The starting design was an 84-residue minibinder that laid its second and fourth helices against the target, a DUF3253 domain-containing protein from Acetobacteraceae.

Target sequence: MTSPSNADLSAEILRLATEAGPGKSISPSDVAQALAPPNQETDEKELWRGLLNRVRKVALALQAEGRIDILRKGKPVPAEEVRGVIRLRIRETA

Starting binder sequence: SKEEKLKWLRDNLDKVDDAIDFIIEEEIVSKEEEKRLAKIGVEGSKFVKKNRKEILEDEELKDYGKELEMFGDEFEKIYKEANQ

Predicted starting complex, target first:
């Protein structure tokens, strides 16, 4: 029913990435799909674009905190090289 | 062959990355660049629709396919407006 907050996005990224494990990755679309409201909204495309933009921003913050890697074509990239189609992977250290 | 059905997308991943980045980030670009990026998005979306099964089964290409398909109508809208 309600739109997700940035905190909701952060928590969902971490939940899904942790569930996938450090040997796998998830996509921003996986995060958006998990948070999509179950009701029938007529402007789904605008919601999805805005949500994917926000997921990218939150992912950059999580990478800066050392919690995840952002991947392009299977390789971690620094924040300034994040663009296009990306994946997210949990970074858990002892 | 399956390889032939995937070839355009594999050969154009960097261009598709540009188009996807443009639409997700809502980048401010010249009208000429907007037209170029939207055209790539339209062509990519149509390619994905034609080869959907094979693209969505491919681990490297499936995310590209999903995002191109998601934004296909928006790319078409931008492309049409850029050509006015």
């Amino acid at each position: 029913m309600t739109s997700p907050s940035n905190a909701d996005l952060s928590a969902e990224i971490l939940r899904l990435a942790t569930e996938a494990g450090p040997g796998k990755s998830i996509s921003p679309s996986d995060v958006a799909q998990a948070l999509a409201p179950p009701n029938q909204e007529t402007d789904e495309k605008e919601l999805w674009r805005g949500l994917l933009n926000r997921v990218r921003k939150v992912a950059l913050a999580l990478q800066a905190e050392g919690r995840i890697d952002i991947l392009r074509k299977g390789k971690p990239v620094p924040a300034e090289e994040v663009r296009g189609v990306i994946r997210l992977r949990i970074r858990e250290t002892a | 062959s399956k390889e032939e059905k995937l070839k355009w997308l594999r050969d154009n991943l960097d261009k598709v990355d540009d188009a996807i980045d443009f639409i997700i980030e809502e980048e401010i670009v010249s009208k000429e660049e907007e037209k170029r990026l939207a055209k790539i998005g339209v062509e990519g979306s149509k390619f994905v629709k034609k080869n959907r099964k094979e693209i969505l089964e491919d681990e490297e290409l499936k995310d590209y396919g999903k995002e191109l398909e998601m934004f296909g109508d928006e790319f078409e809208k931008i492309y049409k407006e850029a050509n006015q």

Acidic side chains on both helices paired with the target's arginines and lysines, while hydrophobic ones rested on its W48, L52 and V85. Nothing was measured in a laboratory: every structure and outcome was computed. Each new design was made from the best so far, called the parent, and compared with it.

The first design combined D to G at position 17, I to F at position 20, F to Y at position 71 and E to D at position 74. The binder's D17 had formed a salt bridge with target R72, touched G84 and hydrogen-bonded to the V85 backbone. Its I20 had rested on target G84 and V85, its F71 on target R49 and L52, and its E74 had paired with R49. The predicted effect was a large impairment. Glycine only grazed the target, while the new phenylalanine lost contact with target G84 and the tyrosine with R49. Losing the aspartate's bonds was a plausible cause, though the changes could not be separated.

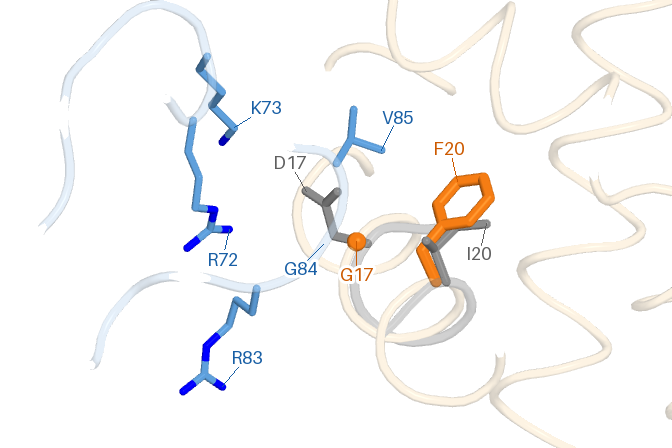
D to G at position 17 and I to F at position 20 near target R72, R83, G84 and V85, with old side chains gray, new ones orange and target residues blue. The close-ups each come from a single predicted structure, whose polar contacts are dashed; some don't hold up in repeat predictions, and the text doesn't count them.

The next design changed R to Y at position 10, where the first-helix arginine had made no lasting contact with the target. There was reason to expect binding to be neither stronger nor weaker, and the parent was kept. Tyrosine also stayed clear of the target, which probably explained the indifference.

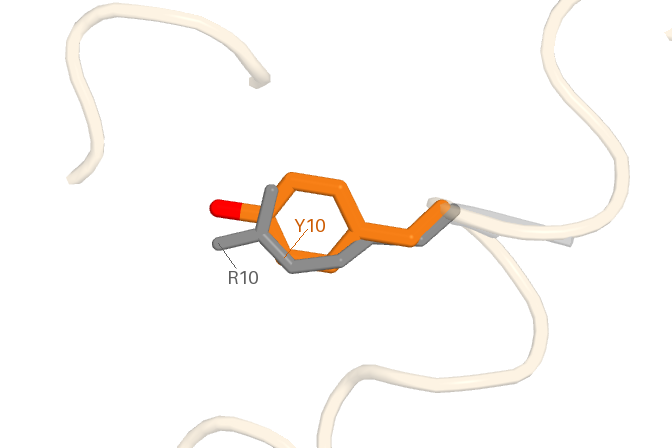
R to Y at position 10, with no target residue near enough to draw.

In the second helix, I to Y at position 23 replaced a residue whose only contact was a backbone hydrogen bond to target R49. Introduced into the binder, the change improved predicted affinity, and this design became the parent. Tyrosine kept the bond and also lay against R49. An aromatic ring suits the long, flat-tipped arginine side chain, so this packing may have supplied the gain. Elsewhere, binder D17 acquired a salt bridge with target R83, and some packing was lost.

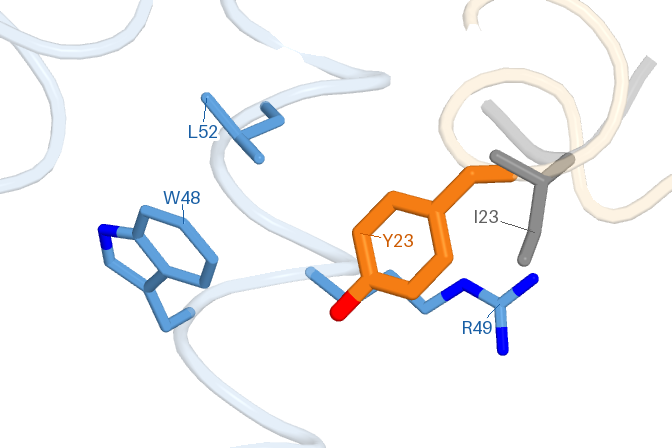
I to Y at position 23 beside target W48, R49 and L52.

Next came L to I at position 6, where the first-helix leucine had lain outside the interface. Introducing it decreased computed affinity, so leucine stayed. Isoleucine did not engage the target either, but other contacts shifted, with binder Y64 leaving target K73. A side chain branched nearer the backbone may have disturbed the binder's own packing.

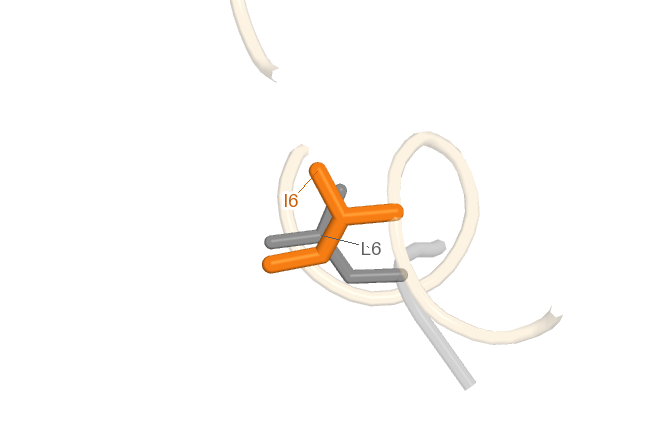
L to I at position 6, with no target residue within drawing range.

E to P at position 26 altered a binder loop residue that had leaned on target R49. The variant roughly matched the parent in predicted affinity and was not adopted. Proline made no persistent contact, suggesting that the glutamate had contributed little overall.

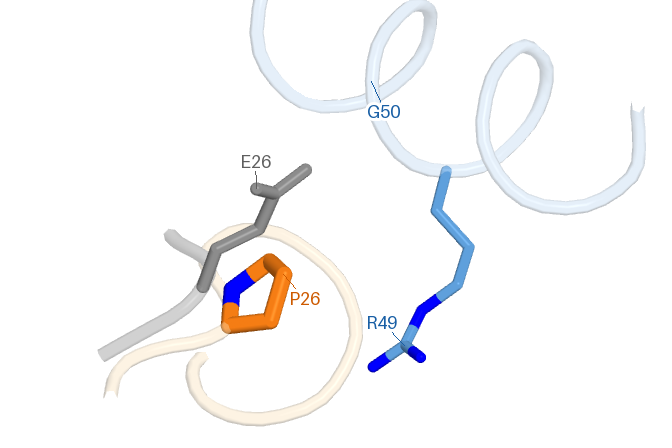
E to P at position 26 near target R49 and G50.

Another design combined R to Y at position 10 with three fourth-helix changes: K to E at position 66, E to D at position 74 and K to E at position 77. Binder K66 had sat near the similarly charged target R87, binder E74 had brushed target K45, and the other two residues had made no regular contact. In the predictions, the combination seemed favorable to binding, and all four changes passed into the new parent. Binder E66 now formed a salt bridge with target R87, while binder D74 touched target K45 and binder E77 paired with the same lysine. Exchanging repulsion for attraction was a likely explanation, although no single change could be credited.

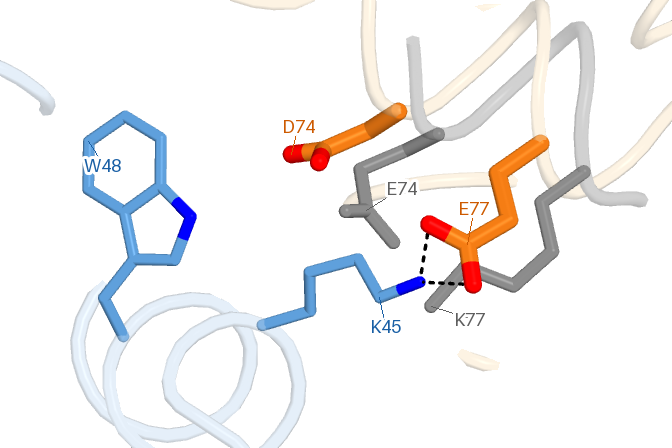
E to D at position 74 and K to E at position 77 beside target K45 and W48.

D to S at position 63 replaced a fourth-helix aspartate that had lain against target R87 in a salt bridge. The computed effect on binding was an impairment, and the parent stood. Serine still touched R87 and hydrogen-bonded to it, but a neutral hydroxyl was apparently a poor substitute for a negative charge.

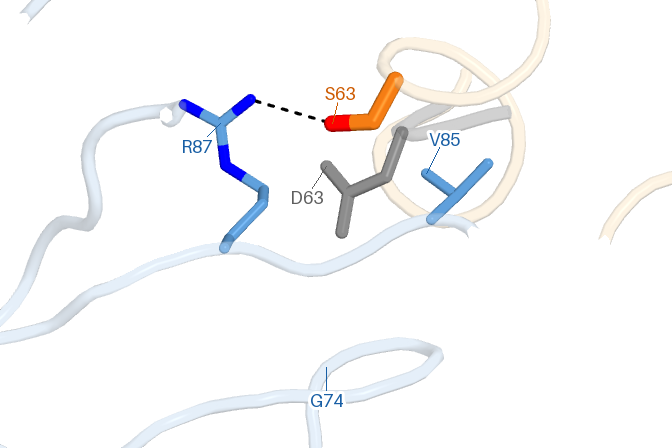
D to S at position 63 near target G74, V85 and R87.

The following design carried D to S at position 21, in the second helix. The aspartate had paired with target R56, touched R83 and hydrogen-bonded to the G84 backbone. There was reason to expect weaker binding, though with some doubt, and the change was set aside. Serine kept only the backbone bond, so any loss may have come from releasing the two arginines.

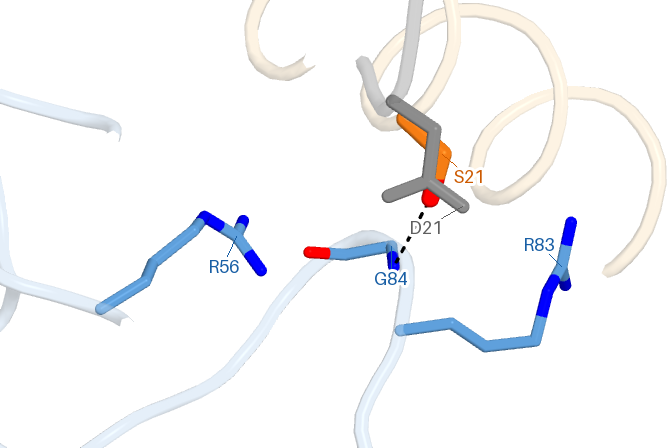
D to S at position 21 among target R56, R83 and G84.

D to N at position 17 altered a residue that by then bridged target R72 and R83, besides touching G84 and bonding to the V85 backbone. Introduced into the binder, it severely compromised predicted affinity and was discarded. Asparagine preserved the G84 and V85 contacts but formed neither salt bridge. Because the two side chains are almost the same shape, the comparison pointed to charge as the essential property.

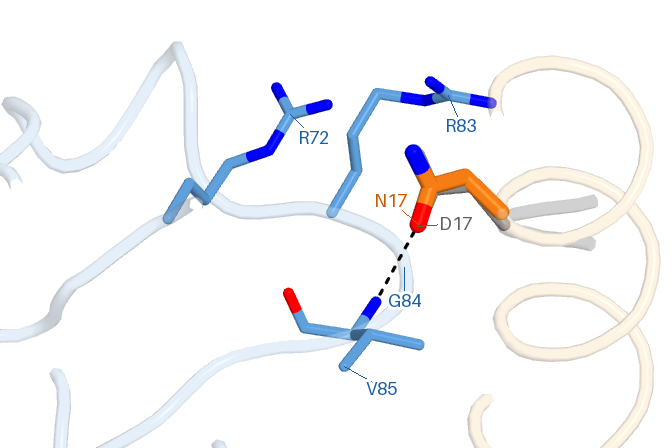
D to N at position 17 among target R72, R83, G84 and V85.

The next design joined D to F at position 17, Y to Q at position 64, E to D at position 66 and I to E at position 78. Binder D17 had held target R72 and R83, and binder Y64 had hydrogen-bonded to target R72 while resting on K73 and V85. Binder E66 had paired with target R87, and binder I78 had grazed target R49. Introducing the set sharply decreased computed affinity, and the parent remained. The variant could not be placed reliably on the target, leaving its contacts unknown. Losing the charge at position 17 was a likely contributor, given the asparagine result.

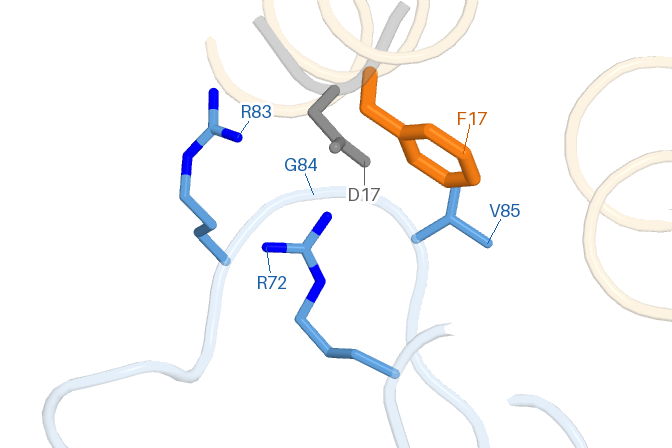
D to F at position 17, overlaid on the parent's pose, with target R72, R83, G84 and V85.

S to D at position 30 changed a binder loop residue with no settled target contact. Predicted affinity increased relative to the parent, and the variant took its place. The aspartate had no steady partner either, so the contacts did not explain the gain. Longer-range attraction to the positively charged site was one possibility.

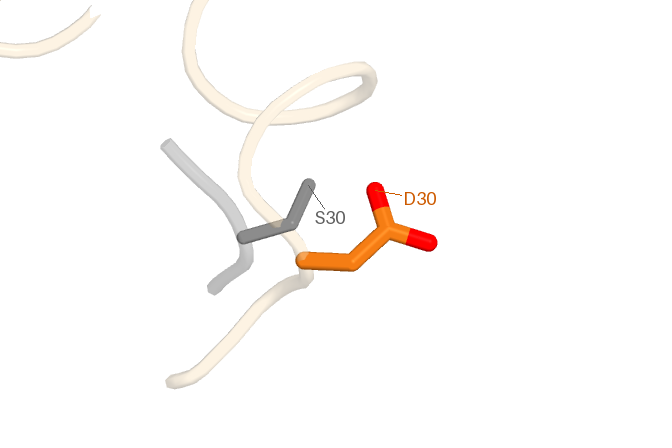
S to D at position 30, with no target residue close enough to show.

A further design combined D to I at position 17, D to A at position 18, E to D at position 60 and E to R at position 67. Binder D17 had paired with target R72 and R83, and binder D18 with R83, while binder E60 and E67 had touched target K73 and V85, respectively. Placed in the parent, the changes seemed highly unfavorable to modelled binding, and none was kept. No dependable bound arrangement emerged. Removing acids and adding an arginine opposite a basic surface probably hurt, though each change's share was unknown.

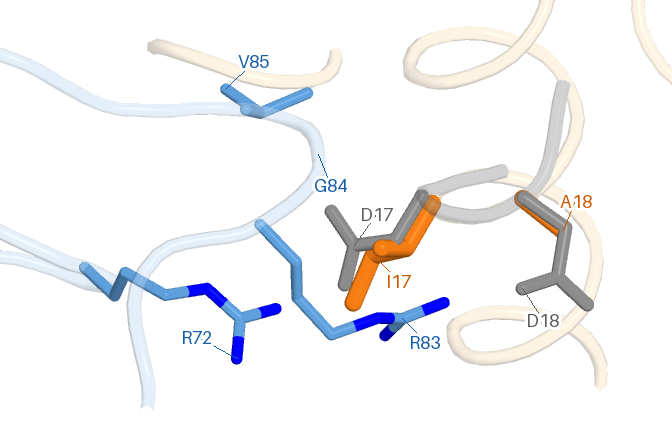
D to I at position 17 and D to A at position 18, overlaid on the parent's pose, with target R72, R83, G84 and V85.

A to V at position 19 enlarged a second-helix residue that had not engaged the target. The predicted effect was impaired binding, so alanine was retained. Valine made no stable contact itself, but among other shifts, binder E60 left target K73 and binder Y64 lost its hydrogen bond to target R72. The extra bulk, or valine's lower preference for helices, may have unsettled this part of the binder.

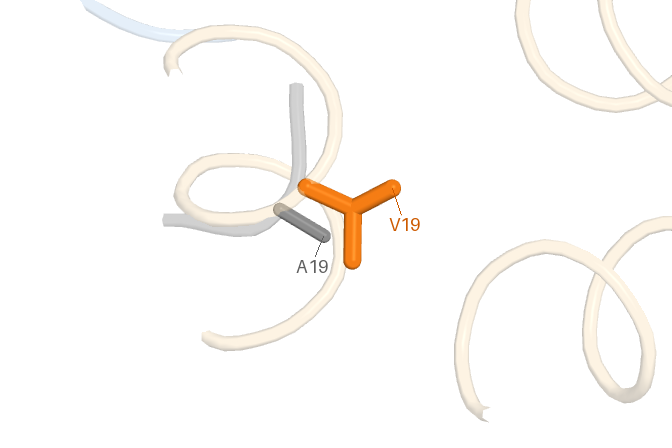
A to V at position 19, with no target residue near enough to draw.

With E to R at position 26, the residue replaced was the loop glutamate, which in this parent only skimmed target R49. There was reason to expect weaker binding, and the change was dropped. Arginine formed a salt bridge with target E46 but also pressed its positive charge close to R49. Since proline had been tolerated here, the new repulsion was a likelier cause than the missing glutamate.

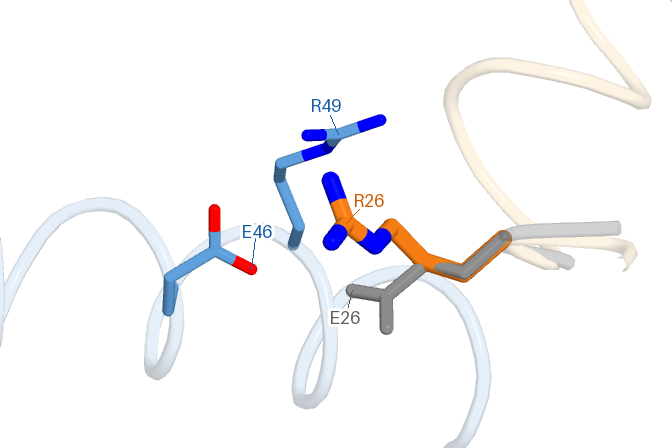
E to R at position 26 beside target E46 and R49.

M to N at position 70 replaced a fourth-helix methionine that had rested against target W48. Introduced into the binder, it compromised predicted affinity and was not carried forward. Asparagine made only a glancing contact with target S29, and was presumably too short and polar to cover the tryptophan ring.

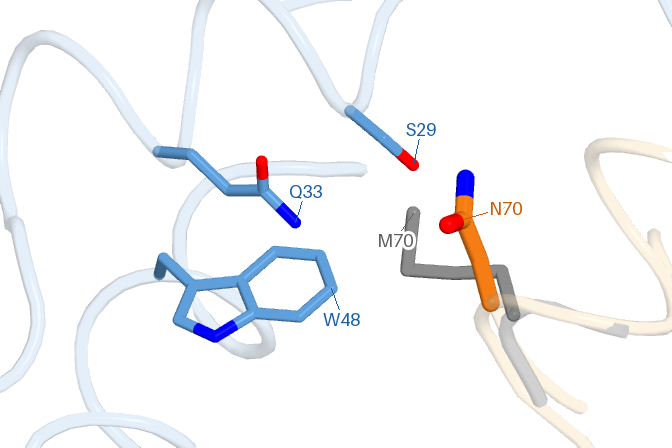
M to N at position 70 near target S29, Q33 and W48.

D to S at position 63 was then tried in the current parent, whose aspartate still paired with target R87. Introducing it greatly decreased computed affinity, and the aspartate stayed. Serine again offered a hydrogen bond in place of the salt bridge, reinforcing the inference that charge mattered here.

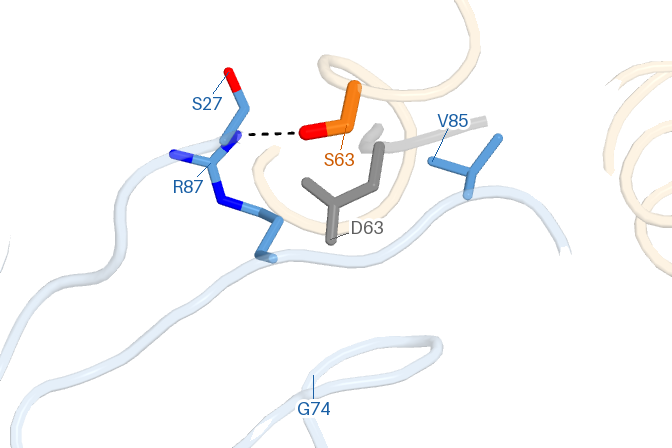
D to S at position 63 with target S27, G74, V85 and R87.

K to E at position 7 reversed the charge of a first-helix residue lying outside the interface. The variant's predicted affinity about matched that of the parent, which was kept. Glutamate found no partner on the target, suggesting that added negative charge did not help everywhere.

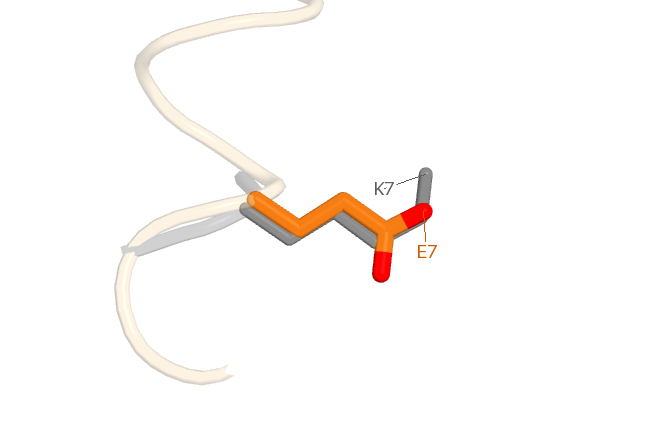
K to E at position 7, with no target residue within drawing range.

The best design overall thus carried R to Y at position 10, I to Y at position 23, S to D at position 30, K to E at position 66, E to D at position 74 and K to E at position 77. It was predicted to bind far better than the starting design, with a confidently modelled interface.

Final binder sequence: SKEEKLKWLYDNLDKVDDAIDFYIEEEIVDKEEEKRLAKIGVEGSKFVKKNRKEILEDEELKDYGEELEMFGDDFEEIYKEANQ

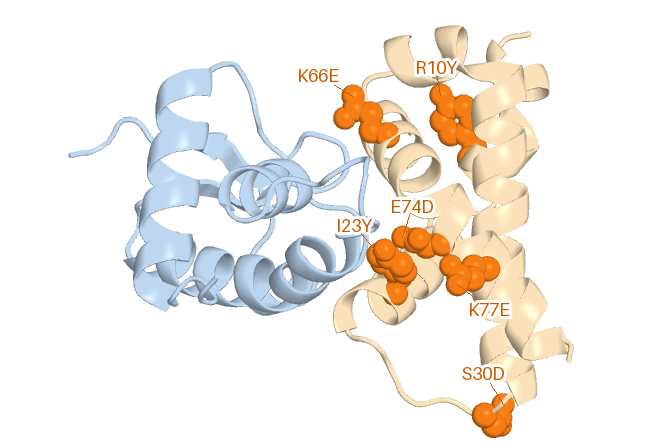
The whole final complex, with the target pale blue, the binder pale orange and side chains that differ from the start as orange spheres.

The predictions favored a binder that met this target's basic residues with well-placed acids. The clearest needs were aspartate at position 17, against target R72 and R83, and at position 63, against target R87. Aspartate at position 21, against target R56, probably mattered too. Acids at positions 66, 74 and 77, facing target R87 and K45, were supported only as part of a group, and the salt bridge from position 77 did not persist in the final model. Aspartate at position 30 helped without a direct contact.

Alongside the charges, the predictions favored tyrosine at position 23 against target R49 and methionine at position 70 against target W48. Binder I20, I24, Y64 and F71 supplied further packing, though none was changed alone. The changes to avoid were neutralizing the central aspartates, placing a positive charge at position 26, putting a short polar residue at position 70, and introducing side chains branched near the backbone at positions 6 and 19.